An arginine stands at the start of one helix in this site, among other arginines and hydrophobic patches. It belongs to an ArsR domain protein from a mine drainage metagenome.

Target sequence: MLIVVDMMAGAKVELGLVPRLERLTGEDASCCVPEYRALSREVTHAQGFSRALTRARALSDRSRMTAVILLRRRPELCACEIQAVLGVSHATVSHHMRILSKAGIVQGRRKGKWMYYRLASAAGVDIP

Starting binder, a 63-residue minibinder: MTIEDLVDEIINKALDGYEEALREAEEDDGISEEALEEFMESNVESIIIRLIRWAIRKKRSSQ

Predicted complex (target, then binder):
Amino acid sequence: MLIVVDMMAGAKVELGLVPRLERLTGEDASCCVPEYRALSREVTHAQGFSRALTRARALSDRSRMTAVILLRRRPELCACEIQAVLGVSHATVSHHMRILSKAGIVQGRRKGKWMYYRLASAAGVDIP
Amino acid sequence: MTIEDLVDEIINKALDGYEEALREAEEDDGISEEALEEFMESNVESIIIRLIRWAIRKKRSSQ
Repeated sequence: MLIVVDMMAGAKVELGLVPRLERLTGEDASCCVPEYRALSREVTHAQGFSRALTRARALSDRSRMTAVILLRRRPELCACEIQAVLGVSHATVSHHMRILSKAGIVQGRRKGKWMYYRLASAAGVDIP
Repeated sequence: MTIEDLVDEIINKALDGYEEALREAEEDDGISEEALEEFMESNVESIIIRLIRWAIRKKRSSQ
């Protein structure tokens, strides 16, 4: 759970921040929580953070990660191929691909009755 | 280094790790859905924590 960024109307819980900072830094962070919160606000207001967070959230799903991995291996896939691999309904594939598209990770195009998807050129996803 | 460059690096490492986990699961008679979900939940937290570390280093180096 994200505890430093104000999300979902400020319902975030900050209870895990000190232990997480201690694991990350290797230091006792209890005395420095206000400083770390100020740094977190600086980071979250930095240019590009909102776009970066949207991309990270779009990939925080097993099906969406799998779809992206498939597209790293094959430059374009139809919705039917993605559906077959994921083993889910057409509506569920459309839902996932819409999320990826809104995050700028994939691009969709219609060809006949079928939607086809590819990685967006600006997705920042390496092709092995 | 920009924030976008850092996030790109983190995302690609996560994709590589997930792909490796999928290969290992196929070889080991499937994969625990719970383990995959735990792997996925850590991605967003990892990005925020790494951004905070980057900000700490940048502040310290500017002083």

All structures and binding effects here come from computation, not laboratory testing. Each step edits the incumbent, the best binder so far. Edited residues are the binder's, and the residues they touch are the target's.

## Position 40

Met40 rests against the target's Ser60 and Met65. Does methionine 40 to alanine make a stronger or weaker binder? Stronger, in prediction, and this becomes the incumbent. Ala40 touches Asp61, Arg62 and Met65, while the binder's Val44 gains a backbone hydrogen bond to Ser60. A small side chain probably lets the helix settle closer.

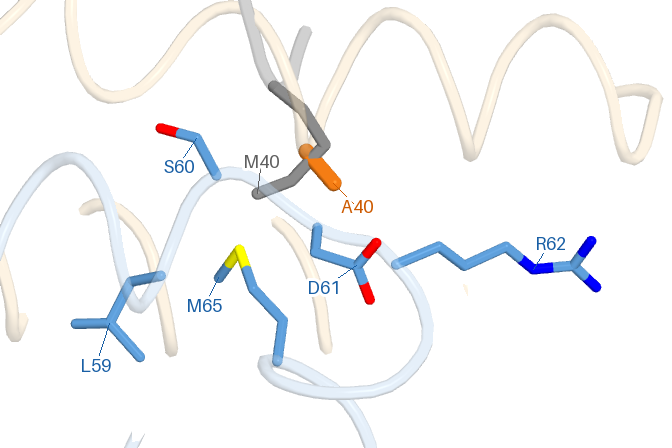
Methionine 40 to alanine near Ser60, Asp61, Arg62 and Met65, with the old side chain gray, the new orange and target residues blue. Only one of the repeated predictions is pictured each time, with dashes for its possible hydrogen bonds; the discussion ignores those that don't recur across predictions.

## Position 4

Glu4 forms salt bridges with Arg51 and Arg55. Keep or cut glutamate 4 to tryptophan? Cut; predicted binding worsens greatly, and no reliable complex emerges. A bulky, neutral ring presumably suits these arginines poorly.

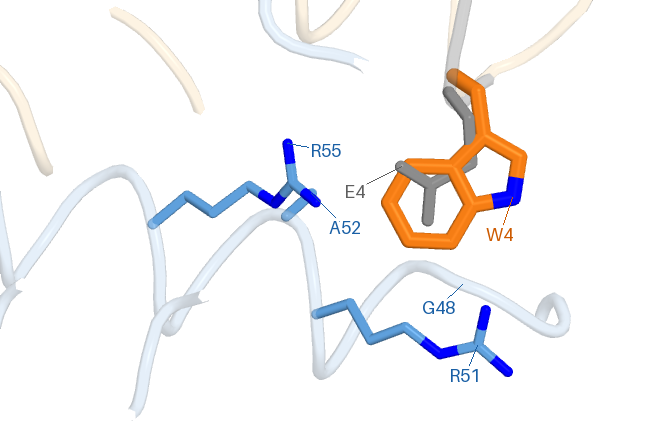
Glutamate 4 to tryptophan near Arg51 and Arg55.

## Positions 33 and 56

Glu33 pairs with Arg62, and Ile56 grazes Tyr36 and Leu39. Would glutamate 33 to glutamine, with isoleucine 56 to serine, help or hurt? Neither, really, in prediction, so the incumbent stays. Gln33 hydrogen-bonds to Arg62, perhaps compensating for the lost charge, and Ser56 still brushes Leu39.

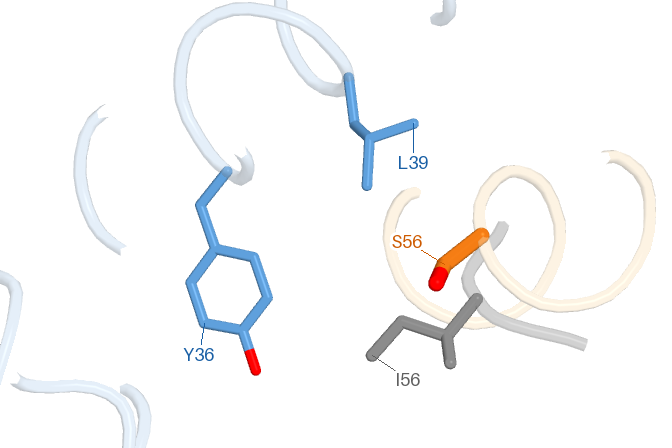
Isoleucine 56 to serine near Tyr36 and Leu39.

## Positions 11 and 23

Ile11 lies against Arg55 and Leu59, while Arg23 sits near the like-charged Arg73. What happens to affinity with isoleucine 11 to histidine and arginine 23 to asparagine? Predicted affinity falls sharply, with no dependable pose. Polar histidine may spoil a hydrophobic contact, though the edits are not tested separately.

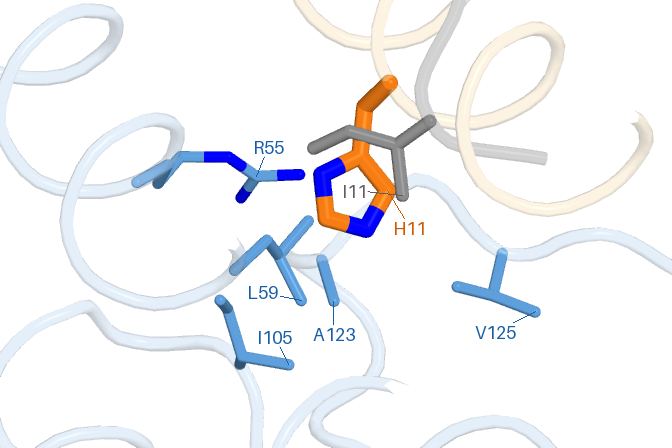
Isoleucine 11 to histidine near Arg55 and Leu59.

## Positions 8 and 15

Asp8 pairs with Arg55 and touches Gly124; Leu15 nestles among Met65, Val68, Arg72 and Val125. Is the binder stronger or weaker with aspartate 8 to tryptophan and leucine 15 to phenylalanine? Far weaker, as modelled, with no trustworthy placement. Either a lost salt bridge or a crowded pocket could be responsible.

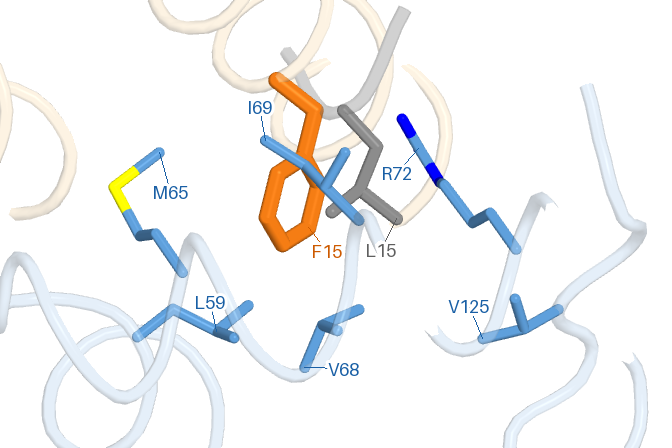
Leucine 15 to phenylalanine near Met65, Val68, Arg72 and Val125.

## Position 18

Tyr18 covers Arg62, Met65 and Ile69 and hydrogen-bonds to Thr66. What is your call on tyrosine 18 to histidine? Cut; computed binding is much worse and the pose uncertain. Histidine is probably too short to supply both the packing and the hydrogen bond.

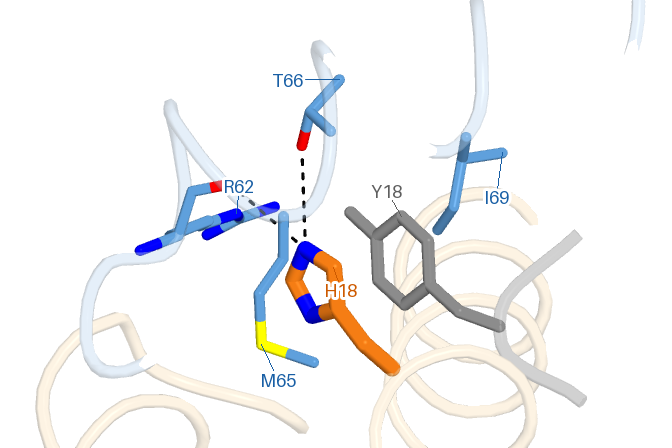
Tyrosine 18 to histidine near Arg62, Met65, Thr66 and Ile69.

## Position 45

Glu45 leans on the target's Val4 in the incumbent. Would glutamate 45 to glutamine help or hurt? Neither, the prediction says, and the edit is left behind. Gln45 hydrogen-bonds to Arg20, while the binder's Val44 loses its bond to Ser60, possibly an even trade.

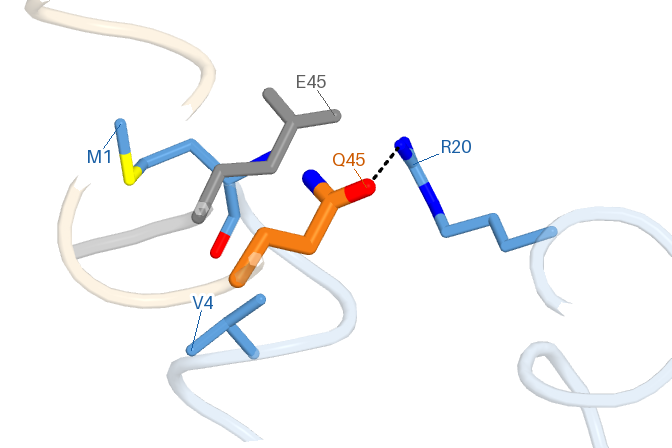
Glutamate 45 to glutamine near Val4 and Arg20.

## Positions 3 and 49

Ile3 touches Gly48, and Ile49 only skims the target's Val4. How does affinity respond to isoleucine 3 to glutamate with isoleucine 49 to leucine? Expected affinity drops steeply, and no convincing complex forms. Charge at a hydrophobic contact is a suspect, but these sparse contacts settle little.

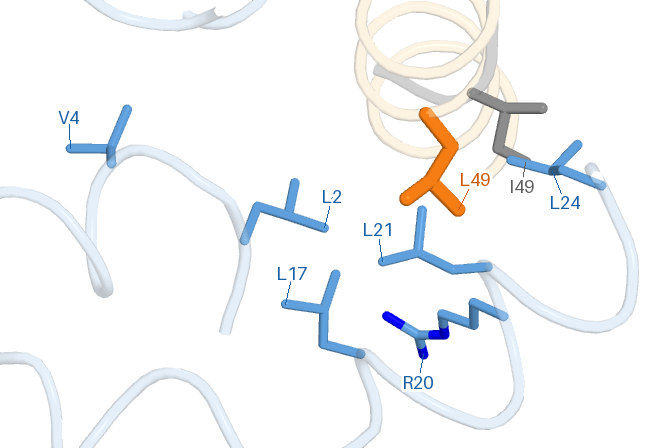
Isoleucine 49 to leucine near Val4, Arg20 and Leu24.

## Positions 33 and 40

Glu33 pairs with Arg62, and Ala40 fits against Asp61, Arg62 and Met65. Stronger or weaker with glutamate 33 to aspartate and alanine 40 to leucine? Much weaker in prediction, without a credible pose. Leucine may restore the bulk that alanine removed, though the aspartate clouds that inference.

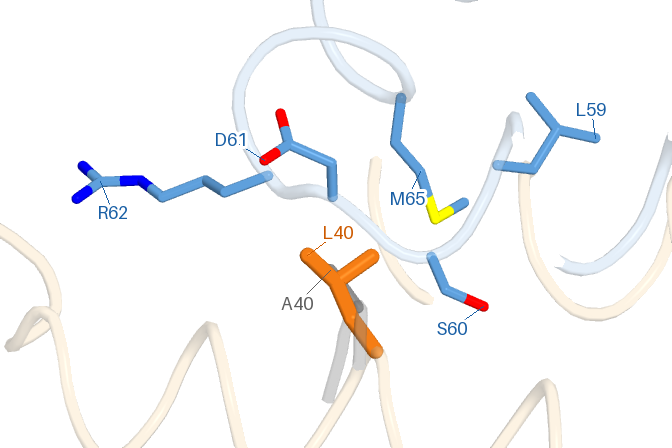
Alanine 40 to leucine, overlaid on the earlier design's pose, near Ser60, Asp61, Arg62 and Met65.

## Positions 15 and 41

Leu15 fills the pocket around Met65, Val68 and Val125, while Glu41 hardly reaches Ser60. Keep or cut leucine 15 to threonine with glutamate 41 to glutamine? Cut; modelled binding deteriorates badly, leaving the placement unresolved. Small, polar threonine likely underfills the pocket, although neither edit is isolated.

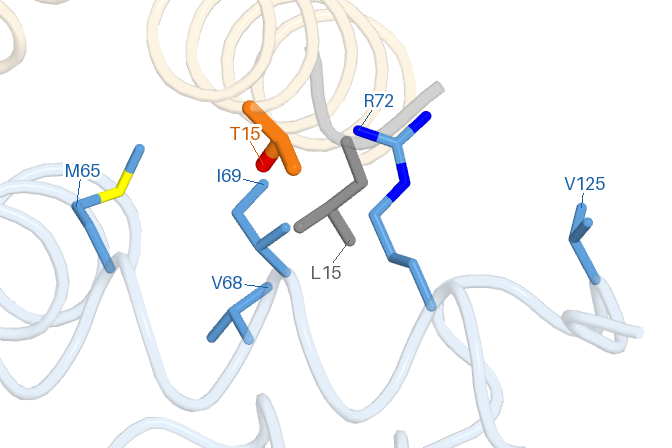
Leucine 15 to threonine near Met65, Val68 and Val125.

## Positions 4 and 37

Glu4 bridges Arg51 and Arg55, and Glu37 grazes Arg62. Would glutamate 4 to leucine and glutamate 37 to leucine help or hurt? They hurt predicted binding severely, and no reliable pose remains. Both remove negative charge beside arginines, and the loss at position 4 echoes the tryptophan result.

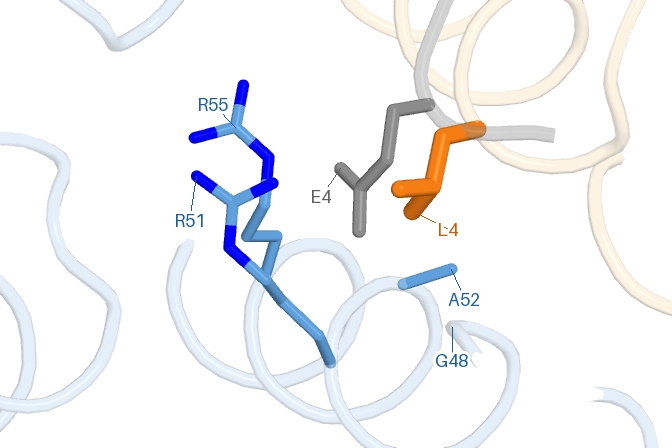
Glutamate 4 to leucine near Arg51 and Arg55.

## Positions 3 and 47

Ile3 touches Gly48, and Ile47 touches Ala56. Where does affinity go with isoleucine 3 to leucine and isoleucine 47 to methionine? Predicted affinity rises, and both edits enter the incumbent. The new residues keep the same partners, and the binder's Glu4 even loses its bridge to Arg55, so the contacts leave this gain unexplained.

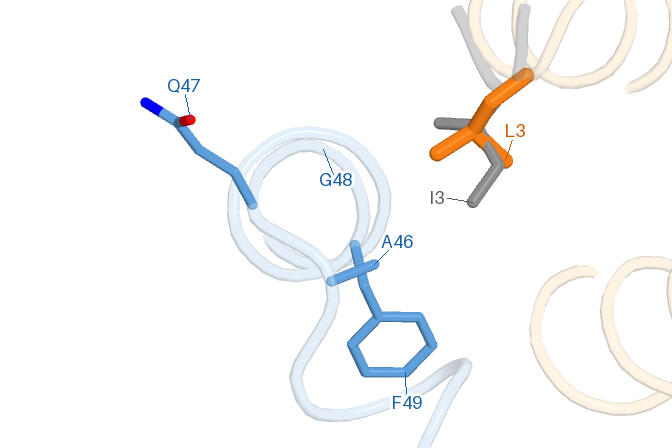
Isoleucine 3 to leucine near Gly48 and Phe49.

## Position 39

Phe39 lies against Met65. Does phenylalanine 39 to glycine strengthen or weaken the binder? It weakens predicted binding greatly. Gly39 makes no lasting contact, and the binder's Ala40 also loses Met65. Glycine probably both removes hydrophobic cover and loosens the helix.

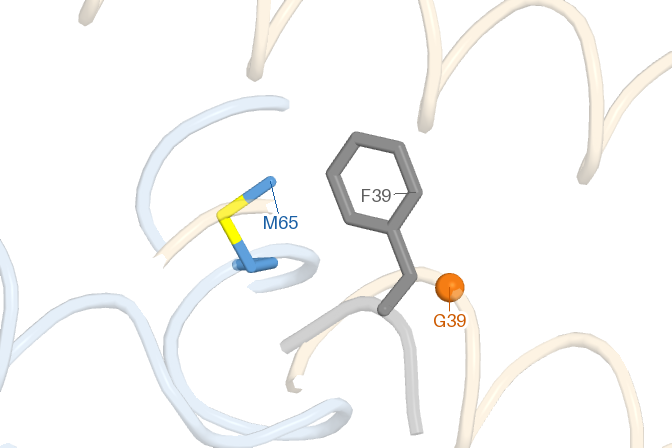
Phenylalanine 39 to glycine near Met65.

## Position 19

Glu19 touches Ile69 and forms salt bridges with Arg72 and Arg73. Keep or cut glutamate 19 to leucine? Cut; computed binding is far worse, with no dependable complex. Leucine might suit Ile69, but it cannot pair with the arginines, which likely matters more.

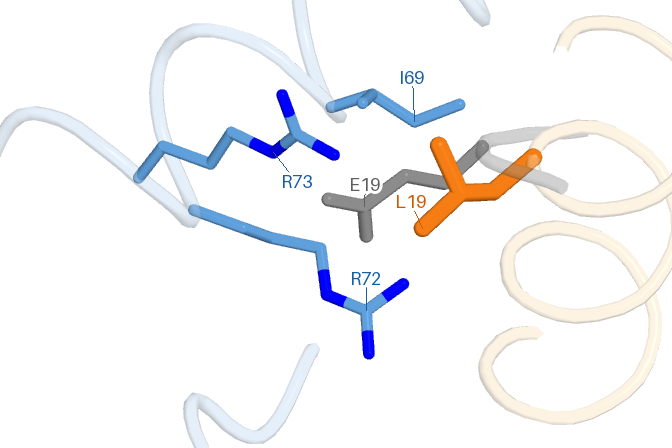
Glutamate 19 to leucine near Ile69, Arg72 and Arg73.

## Positions 33 and 37

Glu33 and Glu37 now only brush Arg62. Would glutamate 33 to aspartate and glutamate 37 to aspartate help or hurt? They help, in prediction, and both join the incumbent. Each aspartate sits against Arg62 and forms a salt bridge, so shorter acids seem to hold the charge in a better place. This also points to Leu40 as the likelier problem when Asp33 appeared earlier.

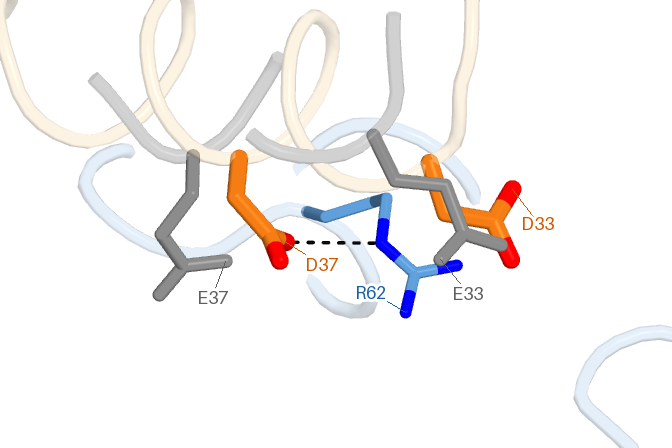
Glutamate 33 to aspartate and glutamate 37 to aspartate near Arg62.

## Positions 40 and 47

Ala40 touches Asp61 and hydrogen-bonds through the backbone to Ser60; Met47 covers Ala52 and Ala56. What happens to affinity with alanine 40 to isoleucine and methionine 47 to leucine? Modelled affinity falls a long way. Ile40 adds Arg62 and Met65 but loses the hydrogen bond, Leu47 scarcely reaches its alanines, and the binder's Asn43 loses its bond to Leu59. Bulk at 40 may prop the helix away, though either edit could contribute.

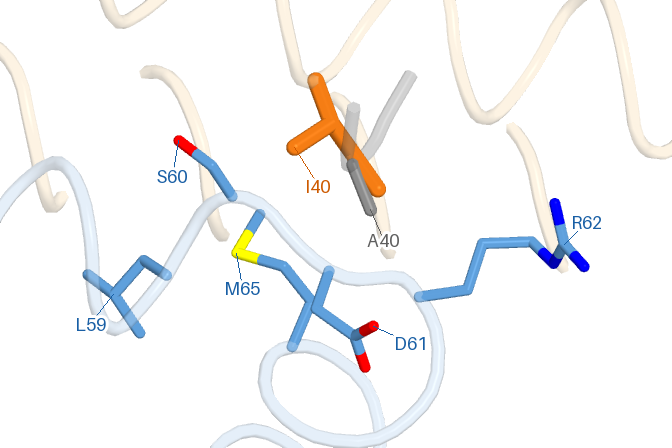
Alanine 40 to isoleucine near Ser60, Asp61, Arg62 and Met65.

## Positions 19 and 44

Glu19 pairs with Arg72 and Arg73, and Val44 touches Met8, Ala56 and Arg57. Stronger or weaker with glutamate 19 to aspartate and valine 44 to tyrosine? Far weaker, as predicted binding goes. Asp19 keeps Arg73 but misses Arg72. Tyr44 reaches the target's Val4 and Leu53 and hydrogen-bonds to Arg57, yet the binder's Ala40 loses Ser60. Too little reach at 19 or too much bulk at 44 could explain it.

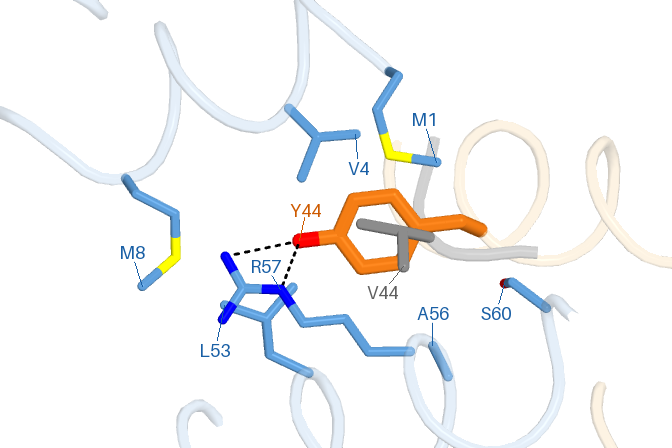
Valine 44 to tyrosine near Leu53, Ala56, Arg57 and Ser60.

## Positions 22 and 56

Leu22 skims Thr66, and Ile56 rests on Leu39. Keep or cut leucine 22 to isoleucine with isoleucine 56 to leucine? Cut; expected binding worsens greatly. Ile22 brushes Thr66 and Ile69, and Leu56 retains Leu39. Such small contact changes do not account for the drop.

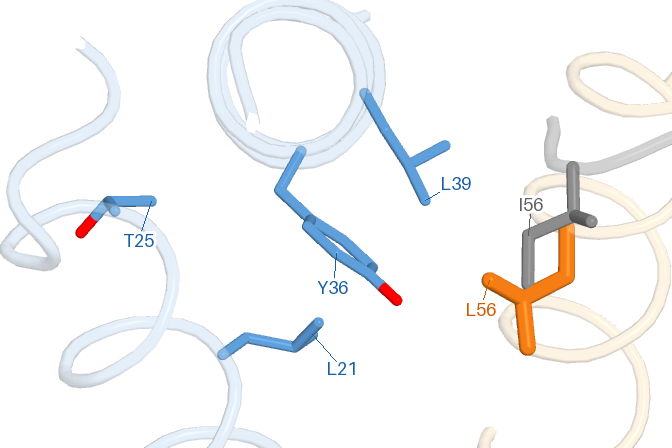
Isoleucine 56 to leucine near Tyr36 and Leu39.

## What the target wants

The best design carries Leu3, Asp33, Asp37, Ala40 and Met47. It is predicted to bind far better than the start, with a confidently modelled interface.

Its sequence: MTLEDLVDEIINKALDGYEEALREAEEDDGISDEALDEFAESNVESMIIRLIRWAIRKKRSSQ

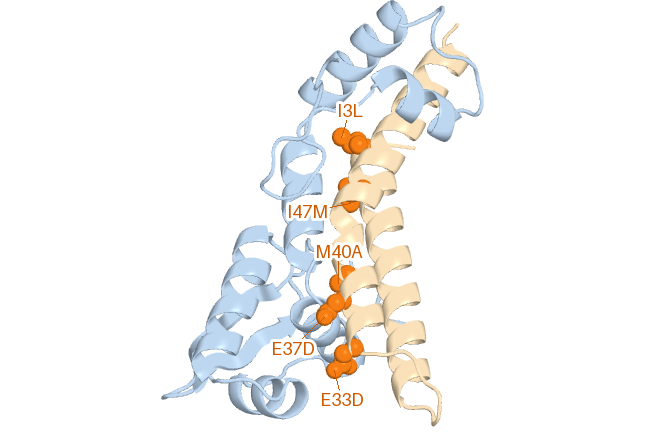
The final complex, with the target pale blue, the binder pale orange and side chains that differ from the start as orange spheres.

The predictions favor acids facing the target's arginines, with lengths to match: aspartates at binder positions 33 and 37 for Arg62, and glutamate at 19 to span Arg72 and Arg73. They also favor retaining the binder's Glu4 and Asp8.

For packing, they favor the binder's Tyr18 across Arg62, Met65 and Thr66, Phe39 on the helix facing Met65, and a small alanine at 40 beside the Ser60 loop. Hydrophobic Leu3, Ile11, Leu15, Val44 and Met47 complete the surface, though evidence for these comes from paired edits.

The predictions disfavor replacing arginine-facing acids with hydrophobic residues, trimming the aromatics and, less certainly, adding bulk at 40 or 44 or polarity at 11 or 15.